Interviewer: An arginine on a helix of our target, a DMP19 family protein, meets a tyrosine, a phenylalanine and a glutamate of the starting nanobody.

The target sequence is: MSDVERQYWAVGCLSGEVYNGGFDQYFYNSSGATYSAAVDGLKAMGATTSLLLLQQAKQMIFGFADVPEETRARRSIQMSVESDALQQRLDELDKQFWKDPDNLAMRSEKFAISHGLVRAE

The starting binder is: QVQLQESGGGLVQAGGSLRLSCAVSGIIVSRNLMYWYRQAPGKQRELVAIILENGATSYADSAKGRFTISRDNTKNTVYLQMDNLKPEDTAVYYCNAFAGGKEYWGQGTQVTVSS

Predicted starting complex, target first:
Amino acid sequence: MSDVERQYWAVGCLSGEVYNGGFDQYFYNSSGATYSAAVDGLKAMGATTSLLLLQQAKQMIFGFADVPEETRARRSIQMSVESDALQQRLDELDKQFWKDPDNLAMRSEKFAISHGLVRAE
Amino acid sequence: QVQLQESGGGLVQAGGSLRLSCAVSGIIVSRNLMYWYRQAPGKQRELVAIILENGATSYADSAKGRFTISRDNTKNTVYLQMDNLKPEDTAVYYCNAFAGGKEYWGQGTQVTVSS
């Protein structure tokens, strides 16, 4: 899978998980391993607000640490930092993401077309 | 262990400028998202500006074009340059970071803008 394919797929995973259960669920599930590719994908798509939201959620949970590739490691950290304050902050980020401030589906489709992942209309 | 200390507030005439500073210890400002918030009397605290790890910035609509968040990594300090100040900008301004499940606030610095 090329870097461009990885980025496109990672943004899809991010979007699907956040709409289903928020940023906390994104990191909790296997999708959380896509964090670095999702960051790169959001940058490449110009999805600046979505990128800011993702990076805020990452910092709130993982602080200075890299997001672990292993799902068990991510879950361990998430359980250790869980609190009402964290849940409230993450809920705020989820709601902003759900408003779709960057029109992410359109940006993701344009990205896929411009890189030959799907046919242009 | 983590300390955020704001300074630079004061009384200024409408149309004037102030630069706020947030001296930070215990965390590295270039490796964190750093925030400025403000709280006016009788109102909820509101986000004003964000600076990302990579130096990119974002602003509330009320601050765009007038306020600039920046940092000096050698001094581990975050700044808020506030230009063309309006009475509506009167508030206590807070420096903030949220990392690893913990929220860090300074004590705040008062900004008062007179007409």

How do they fit together?

Designer: That arginine is target R89. It hydrogen-bonds to binder Y37 and forms a salt bridge with binder E103, while binder F98 lies against it. Nearby, the binder's CDR3 loop pairs its backbone with that of target Q59 and M60. Numbering runs sequentially along each chain, without an antibody scheme. All structures and binding effects here are computed estimates that only experiments could confirm.

Interviewer: Each round is compared with the best design so far, the parent sequence. How does F98V change affinity for the target?

Designer: It probably lowers it, according to the prediction. F98, in CDR3, rests against target M60, A85, L86 and R89. With valine, no reliable bound arrangement emerges. The smaller side chain may be unable to span that largely hydrophobic patch.

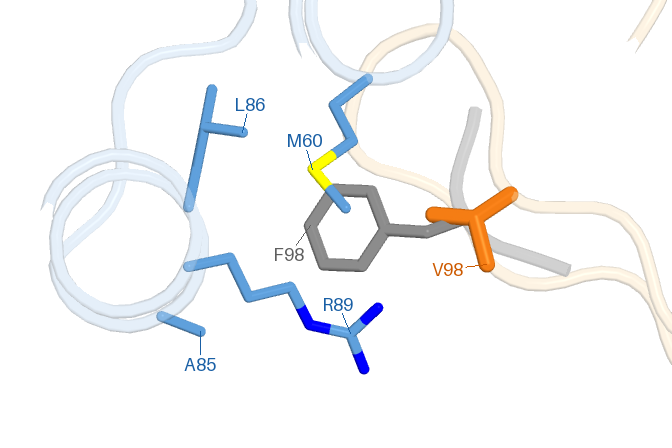
F98V beside target M60, A85, L86 and R89, with the old side chain gray, the new one orange and target residues blue. Only one of the repeated predictions is pictured each time, with dashes for its possible hydrogen bonds; the description keeps to bonds found in a majority of the models.

Interviewer: Could G101L cost the binder some of its grip?

Designer: Yes, the predicted grip loosens. G101 in CDR3 makes a backbone-to-backbone hydrogen bond with target M60, and the leucine variant cannot be placed with confidence. Glycine's small size or conformational freedom may be what permits that close approach.

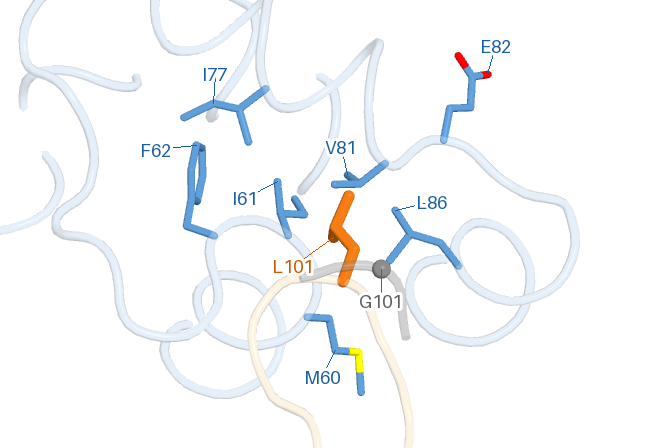
G101L laid onto the parent's pose, near target M60, I61, F62 and V81.

Interviewer: How does the Y35R variant compare with the parent sequence in affinity?

Designer: It is predicted to fall short. Y35, in CDR1, hydrogen-bonds to target Q56, whereas the variant's position on the target is uncertain. Arginine removes an aromatic ring and could bring a positive charge unfavorably near target R89.

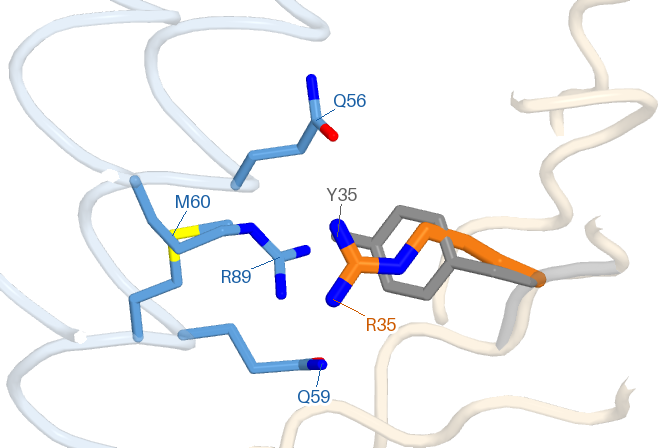
Y35R laid onto the parent's pose, near target Q56, Q59, M60 and R89.

Interviewer: If F98I were made, would you call the result a stronger or weaker binder?

Designer: Weaker, as modelled, and with no dependable pose. Isoleucine is hydrophobic and larger than valine, so the patch around target M60 and L86 seems to need more than greasiness, perhaps the reach and flat face of a ring. The starting design remains the parent sequence.

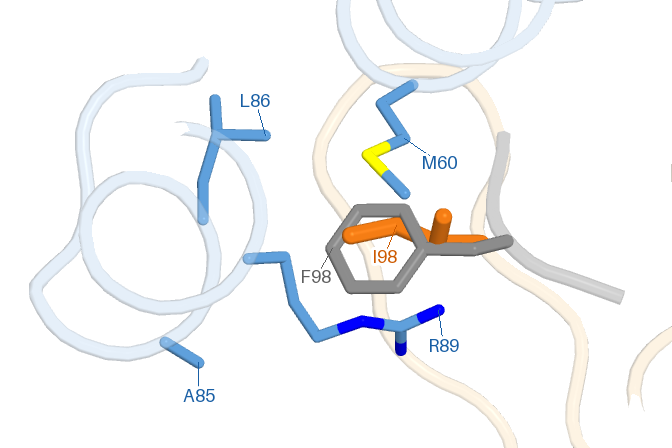
F98I beside target M60, A85, L86 and R89.

Interviewer: What does A99G do to affinity?

Designer: It is predicted to raise it greatly. A99 in CDR3 only grazes target Q59, M60 and G63, and glycine still grazes the first two. The larger changes lie elsewhere: binder E53 gains a salt bridge with target K58 and a backbone hydrogen bond with target Q59. Binder Y37 loses its bond to target R89, which binder Y35 now engages. Removing the methyl group may let the loop, and with it the whole binder, settle differently. A99G is carried forward.

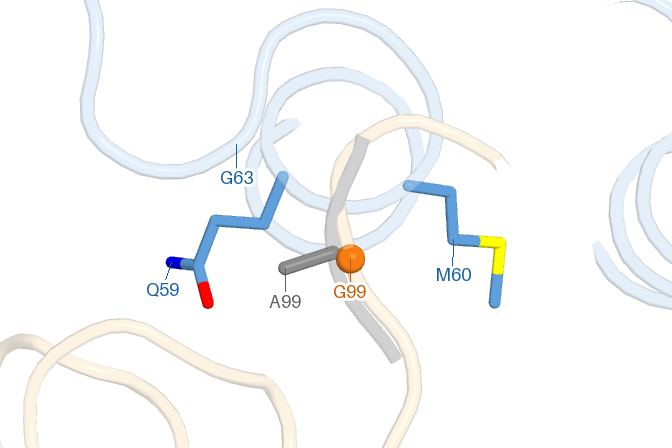
A99G beside target Q59, M60 and G63.

Interviewer: Could N32H, Y35K and F98W together cost some grip?

Designer: Yes, the modelled grip loosens sharply. In CDR1, H32 turns a faint contact with target Q59 into a backbone hydrogen bond, but K35 gives up tyrosine's bond and packing with target R89 and merely brushes target M60. W98 keeps phenylalanine's partners. Binder N96 also loses its bond to target R89, and binder G100 its backbone pairing. Lysine's charge or tryptophan's bulk could be responsible, but this round cannot separate the edits.

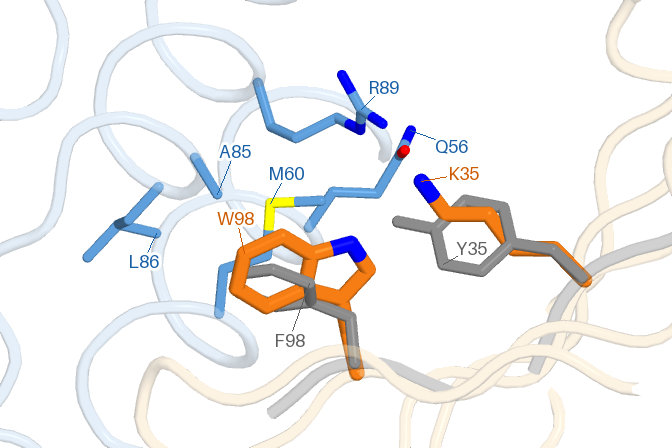
F98W and Y35K beside target Q56, M60, L86 and R89.

Interviewer: How does a variant with E53T, F98S and G100A measure up to the parent sequence?

Designer: Its computed affinity falls far short, and no trustworthy complex emerges. In the parent, these positions supply the salt bridge to target K58, the ring against target M60 and L86, and part of the backbone pairing. Small, polar S98 is a plausible culprit given the earlier rounds, though no edit is isolated.

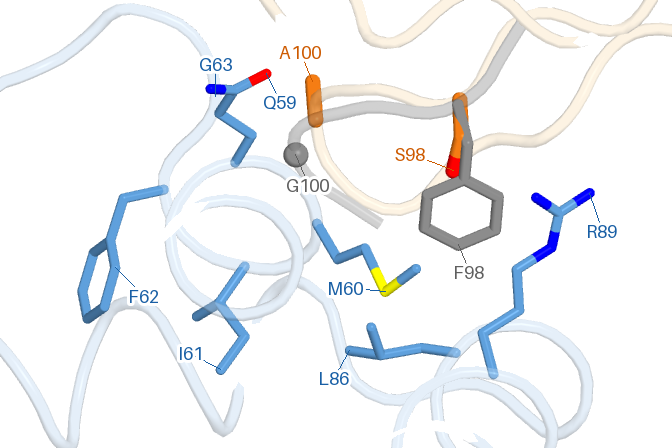
G100A and F98S laid onto the parent's pose, near target Q59, M60, L86 and R89.

Interviewer: Would Y35W make a stronger or weaker binder?

Designer: Much weaker, by prediction. Tryptophan lies against target M60 and R89 but lacks tyrosine's hydrogen bond to that arginine, and binder E53 loses its salt bridge. I infer that tyrosine's hydroxyl and size suit this spot better than a larger ring system does.

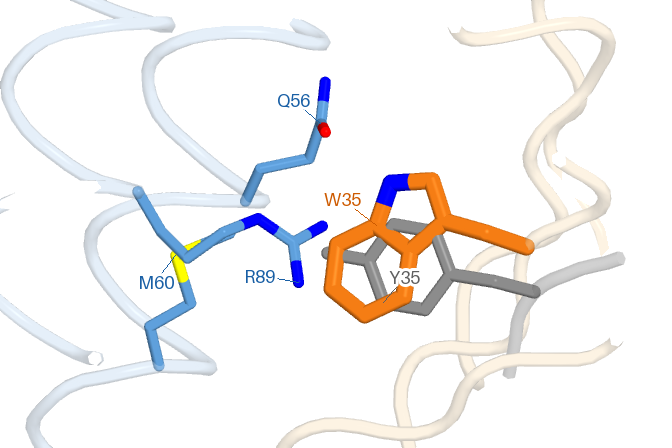
Y35W beside target Q56, M60 and R89.

Interviewer: How does E53D change affinity?

Designer: The prediction is that it rises. This CDR2 residue keeps its backbone hydrogen bond and packing with target Q59, while giving up the salt bridge to target K58 and the contact with target F64. Binder N32 gains a backbone hydrogen bond with target Q59. The shorter acid may let the loops fit better around that glutamine, and the salt bridge appears dispensable. E53D joins A99G in the parent sequence.

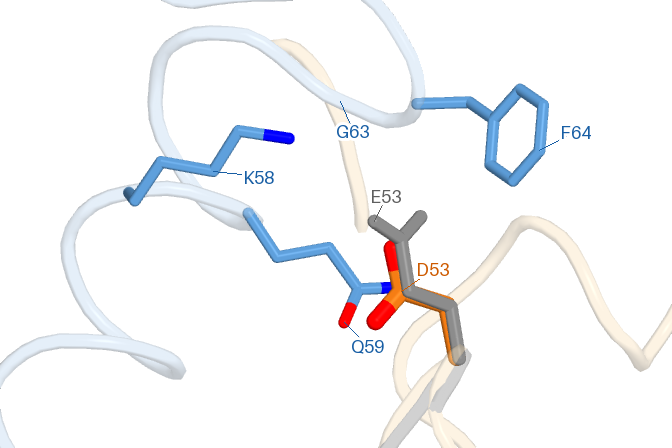
E53D beside target K58, Q59, G63 and F64.

Interviewer: Could D53Y, N96D and F98I weaken the binder's hold?

Designer: Yes, it is expected to weaken greatly. In the parent, D53 engages target Q59, N96 in CDR3 hydrogen-bonds to target R89, and F98 covers the hydrophobic patch. An aspartate near that arginine sounds attractive, but there is no reliable pose to show a salt bridge. F98I is already unfavorable alone, so the other edits' effects remain unknown.

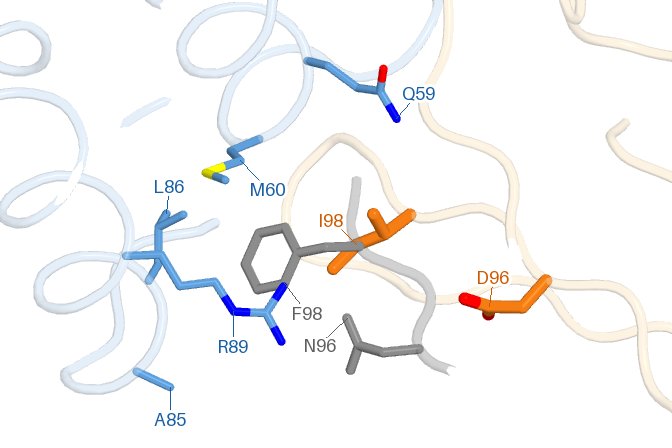
F98I and N96D beside target M60, A85, L86 and R89.

Interviewer: Where does a variant with N32Y, S58V and G100A stand against the parent sequence?

Designer: It outperforms it in predicted affinity. Y32 loses the backbone bond with target Q59 and only skims it. In CDR2, V58 packs against target L52, which serine hardly reaches, while the binder's own L52 leaves that contact. A100 preserves the backbone pairing with target Q59 and M60. Valine against leucine is a sensible hydrophobic match, but the credit belongs to the set, and all three edits are kept.

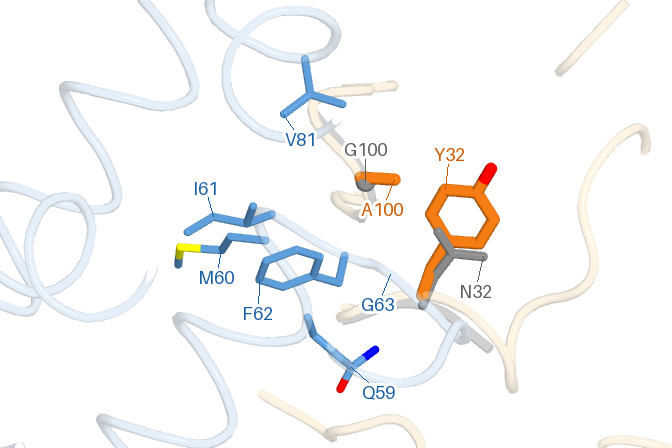
G100A and N32Y beside target Q59, M60, G63 and V81.

Interviewer: With L33T, would you call the binder stronger or weaker?

Designer: Weaker, as computed. L33 in CDR1 nestles against target Q56, Q59 and M60, while threonine keeps only a light touch on Q59. Binder R31 gains a backbone bond with that glutamine as binder D53 loses one. A short, polar side chain probably covers this helix face less well.

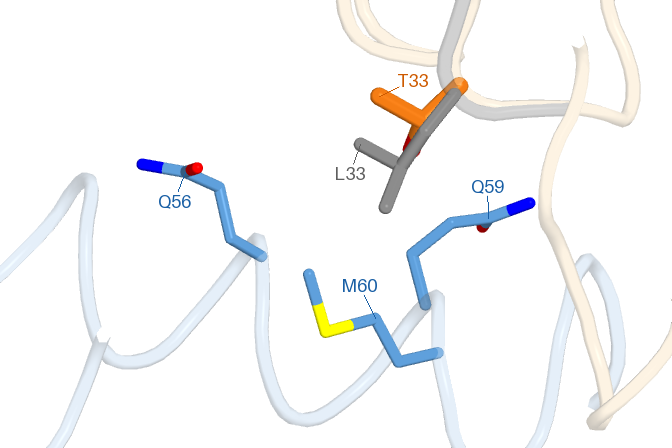
L33T beside target Q56, Q59 and M60.

Interviewer: How do S30I, R31L and A56F affect affinity?

Designer: Together they are expected to lower it. In CDR1, I30 loses serine's marginal contact with target F64, while L31 lies against that ring as arginine does. In CDR2, F56 makes fuller contact with target L52 than alanine. These contacts do not explain the decline.

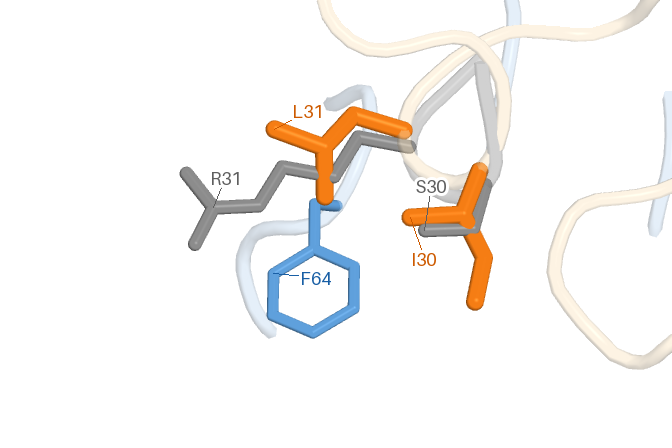
R31L and S30I beside target F64.

Interviewer: Could G101L cost some grip in the current parent sequence?

Designer: Yes, a great deal in the prediction. Leucine reaches target V81 but loses glycine's backbone bond with target M60. Binder A100 also loses its bond to target Q59, binder N54 its bond to target Q55, and binder L33 its packing on target Q56. Making room for the side chain seems to displace the binder along that helix.

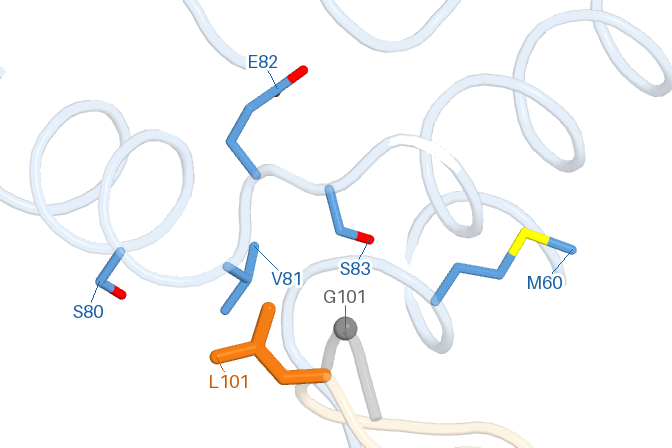
G101L beside target M60, S80, V81, E82 and S83.

Interviewer: How does the combination of L33F, Y35F and N96H compare with the parent sequence?

Designer: It falls far below it in modelled affinity, with no convincing placement. Binder Y35 and N96 both hydrogen-bond to target R89 in the parent. F35 lacks the hydroxyl, H96 changes the bonding geometry, and F33 may crowd the helix where leucine fits. Any of these could contribute.

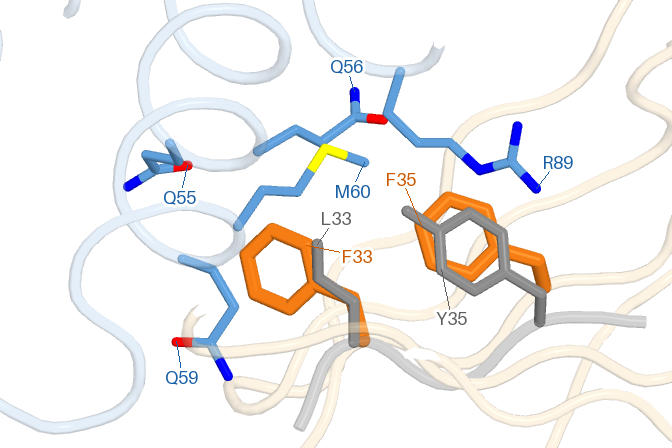
L33F and Y35F beside target Q56, Q59, M60 and R89.

Interviewer: If L33P were made, would binding be stronger or weaker?

Designer: Far weaker, the prediction says. Proline keeps contact with target Q59 but leaves target Q56 and M60. Binder L52 shifts from target Q55 to Q59, and binder Y35 and N54 lose their hydrogen bonds. As with threonine, leucine's reach is missing, and proline's constrained backbone may add distortion.

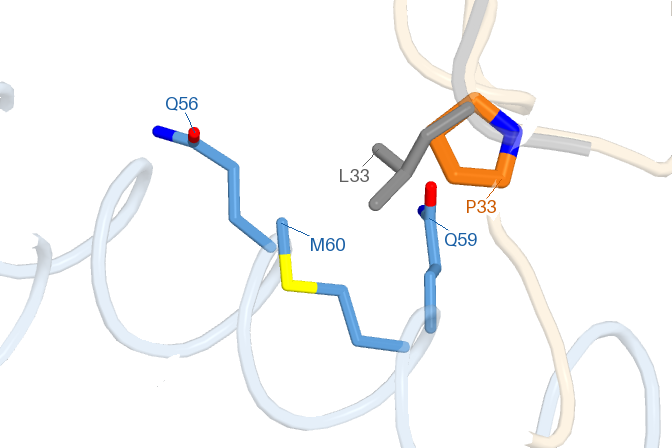
L33P beside target Q56, Q59 and M60.

Interviewer: What do Y32N, A100V and E103D do to affinity?

Designer: They lower the computed affinity. N32 regains its backbone bond with target Q59, and D103 in CDR3 keeps the salt bridge to target R89. V100 reaches target V81 and stays paired with target M60, but no longer with target Q59. Binder D53 picks up target F64, while binder L33 leaves target Q56. Branched valine may disturb the loop, though its effect is not isolated.

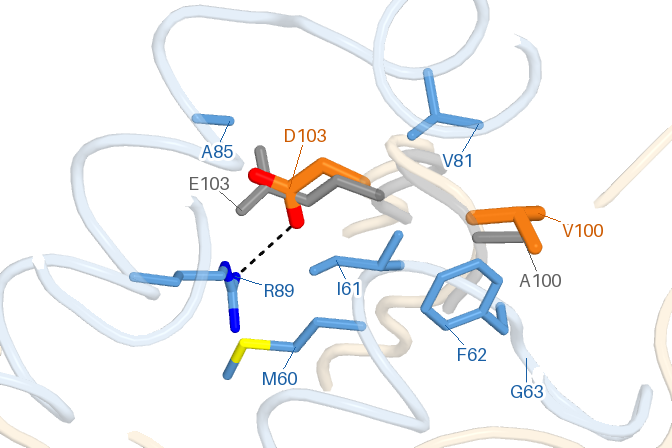
A100V and E103D beside target M60, V81, A85 and R89.

Interviewer: Which design comes out best overall?

Designer: The one carrying N32Y, E53D, S58V, A99G and G100A. It is predicted to bind far better than the start, and its interface is modelled with confidence.

Its sequence is: QVQLQESGGGLVQAGGSLRLSCAVSGIIVSRYLMYWYRQAPGKQRELVAIILDNGATVYADSAKGRFTISRDNTKNTVYLQMDNLKPEDTAVYYCNAFGAGKEYWGQGTQVTVSS

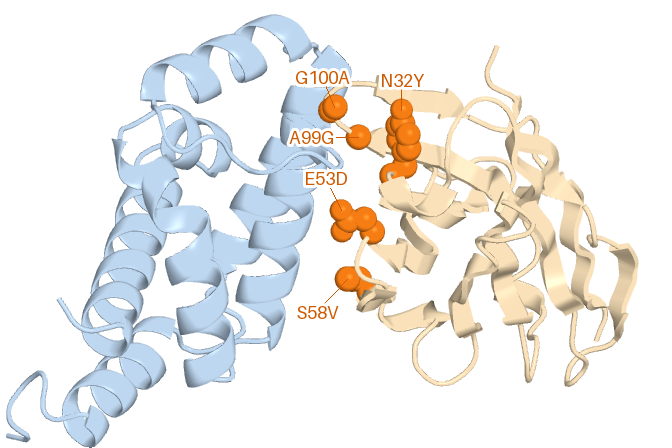
The final complex, with the target pale blue, the binder pale orange and side chains that differ from the start as orange spheres.

Interviewer: What does this target want from a binder?

Designer: The predictions favor phenylalanine at binder position 98, against target M60, A85, L86 and R89. They favor polar partners around that arginine, with hydrogen bonds from binder Y35 and N96 and a salt bridge from an acid at 103. They also favor a compact CDR3, with glycine at 99, glycine or alanine at 100 and glycine at 101, where the backbone pairs with target Q59 and M60.

Along the helix bearing those two residues, the preferred binder has leucine at 33 for packing and aspartate at 53 beside target Q59. Binder L52 and N54 meet target Q55, binder V58 covers target L52, and binder R31 rests on target F64, though their separate contributions are unresolved.

The predictions disfavor smaller aliphatic residues at binder position 98, arginine or tryptophan at 35, threonine or proline at 33, and leucine at 101. Above all, they argue against adding side-chain contact at the expense of the CDR3 backbone pairing or the hydrogen bonds to target R89.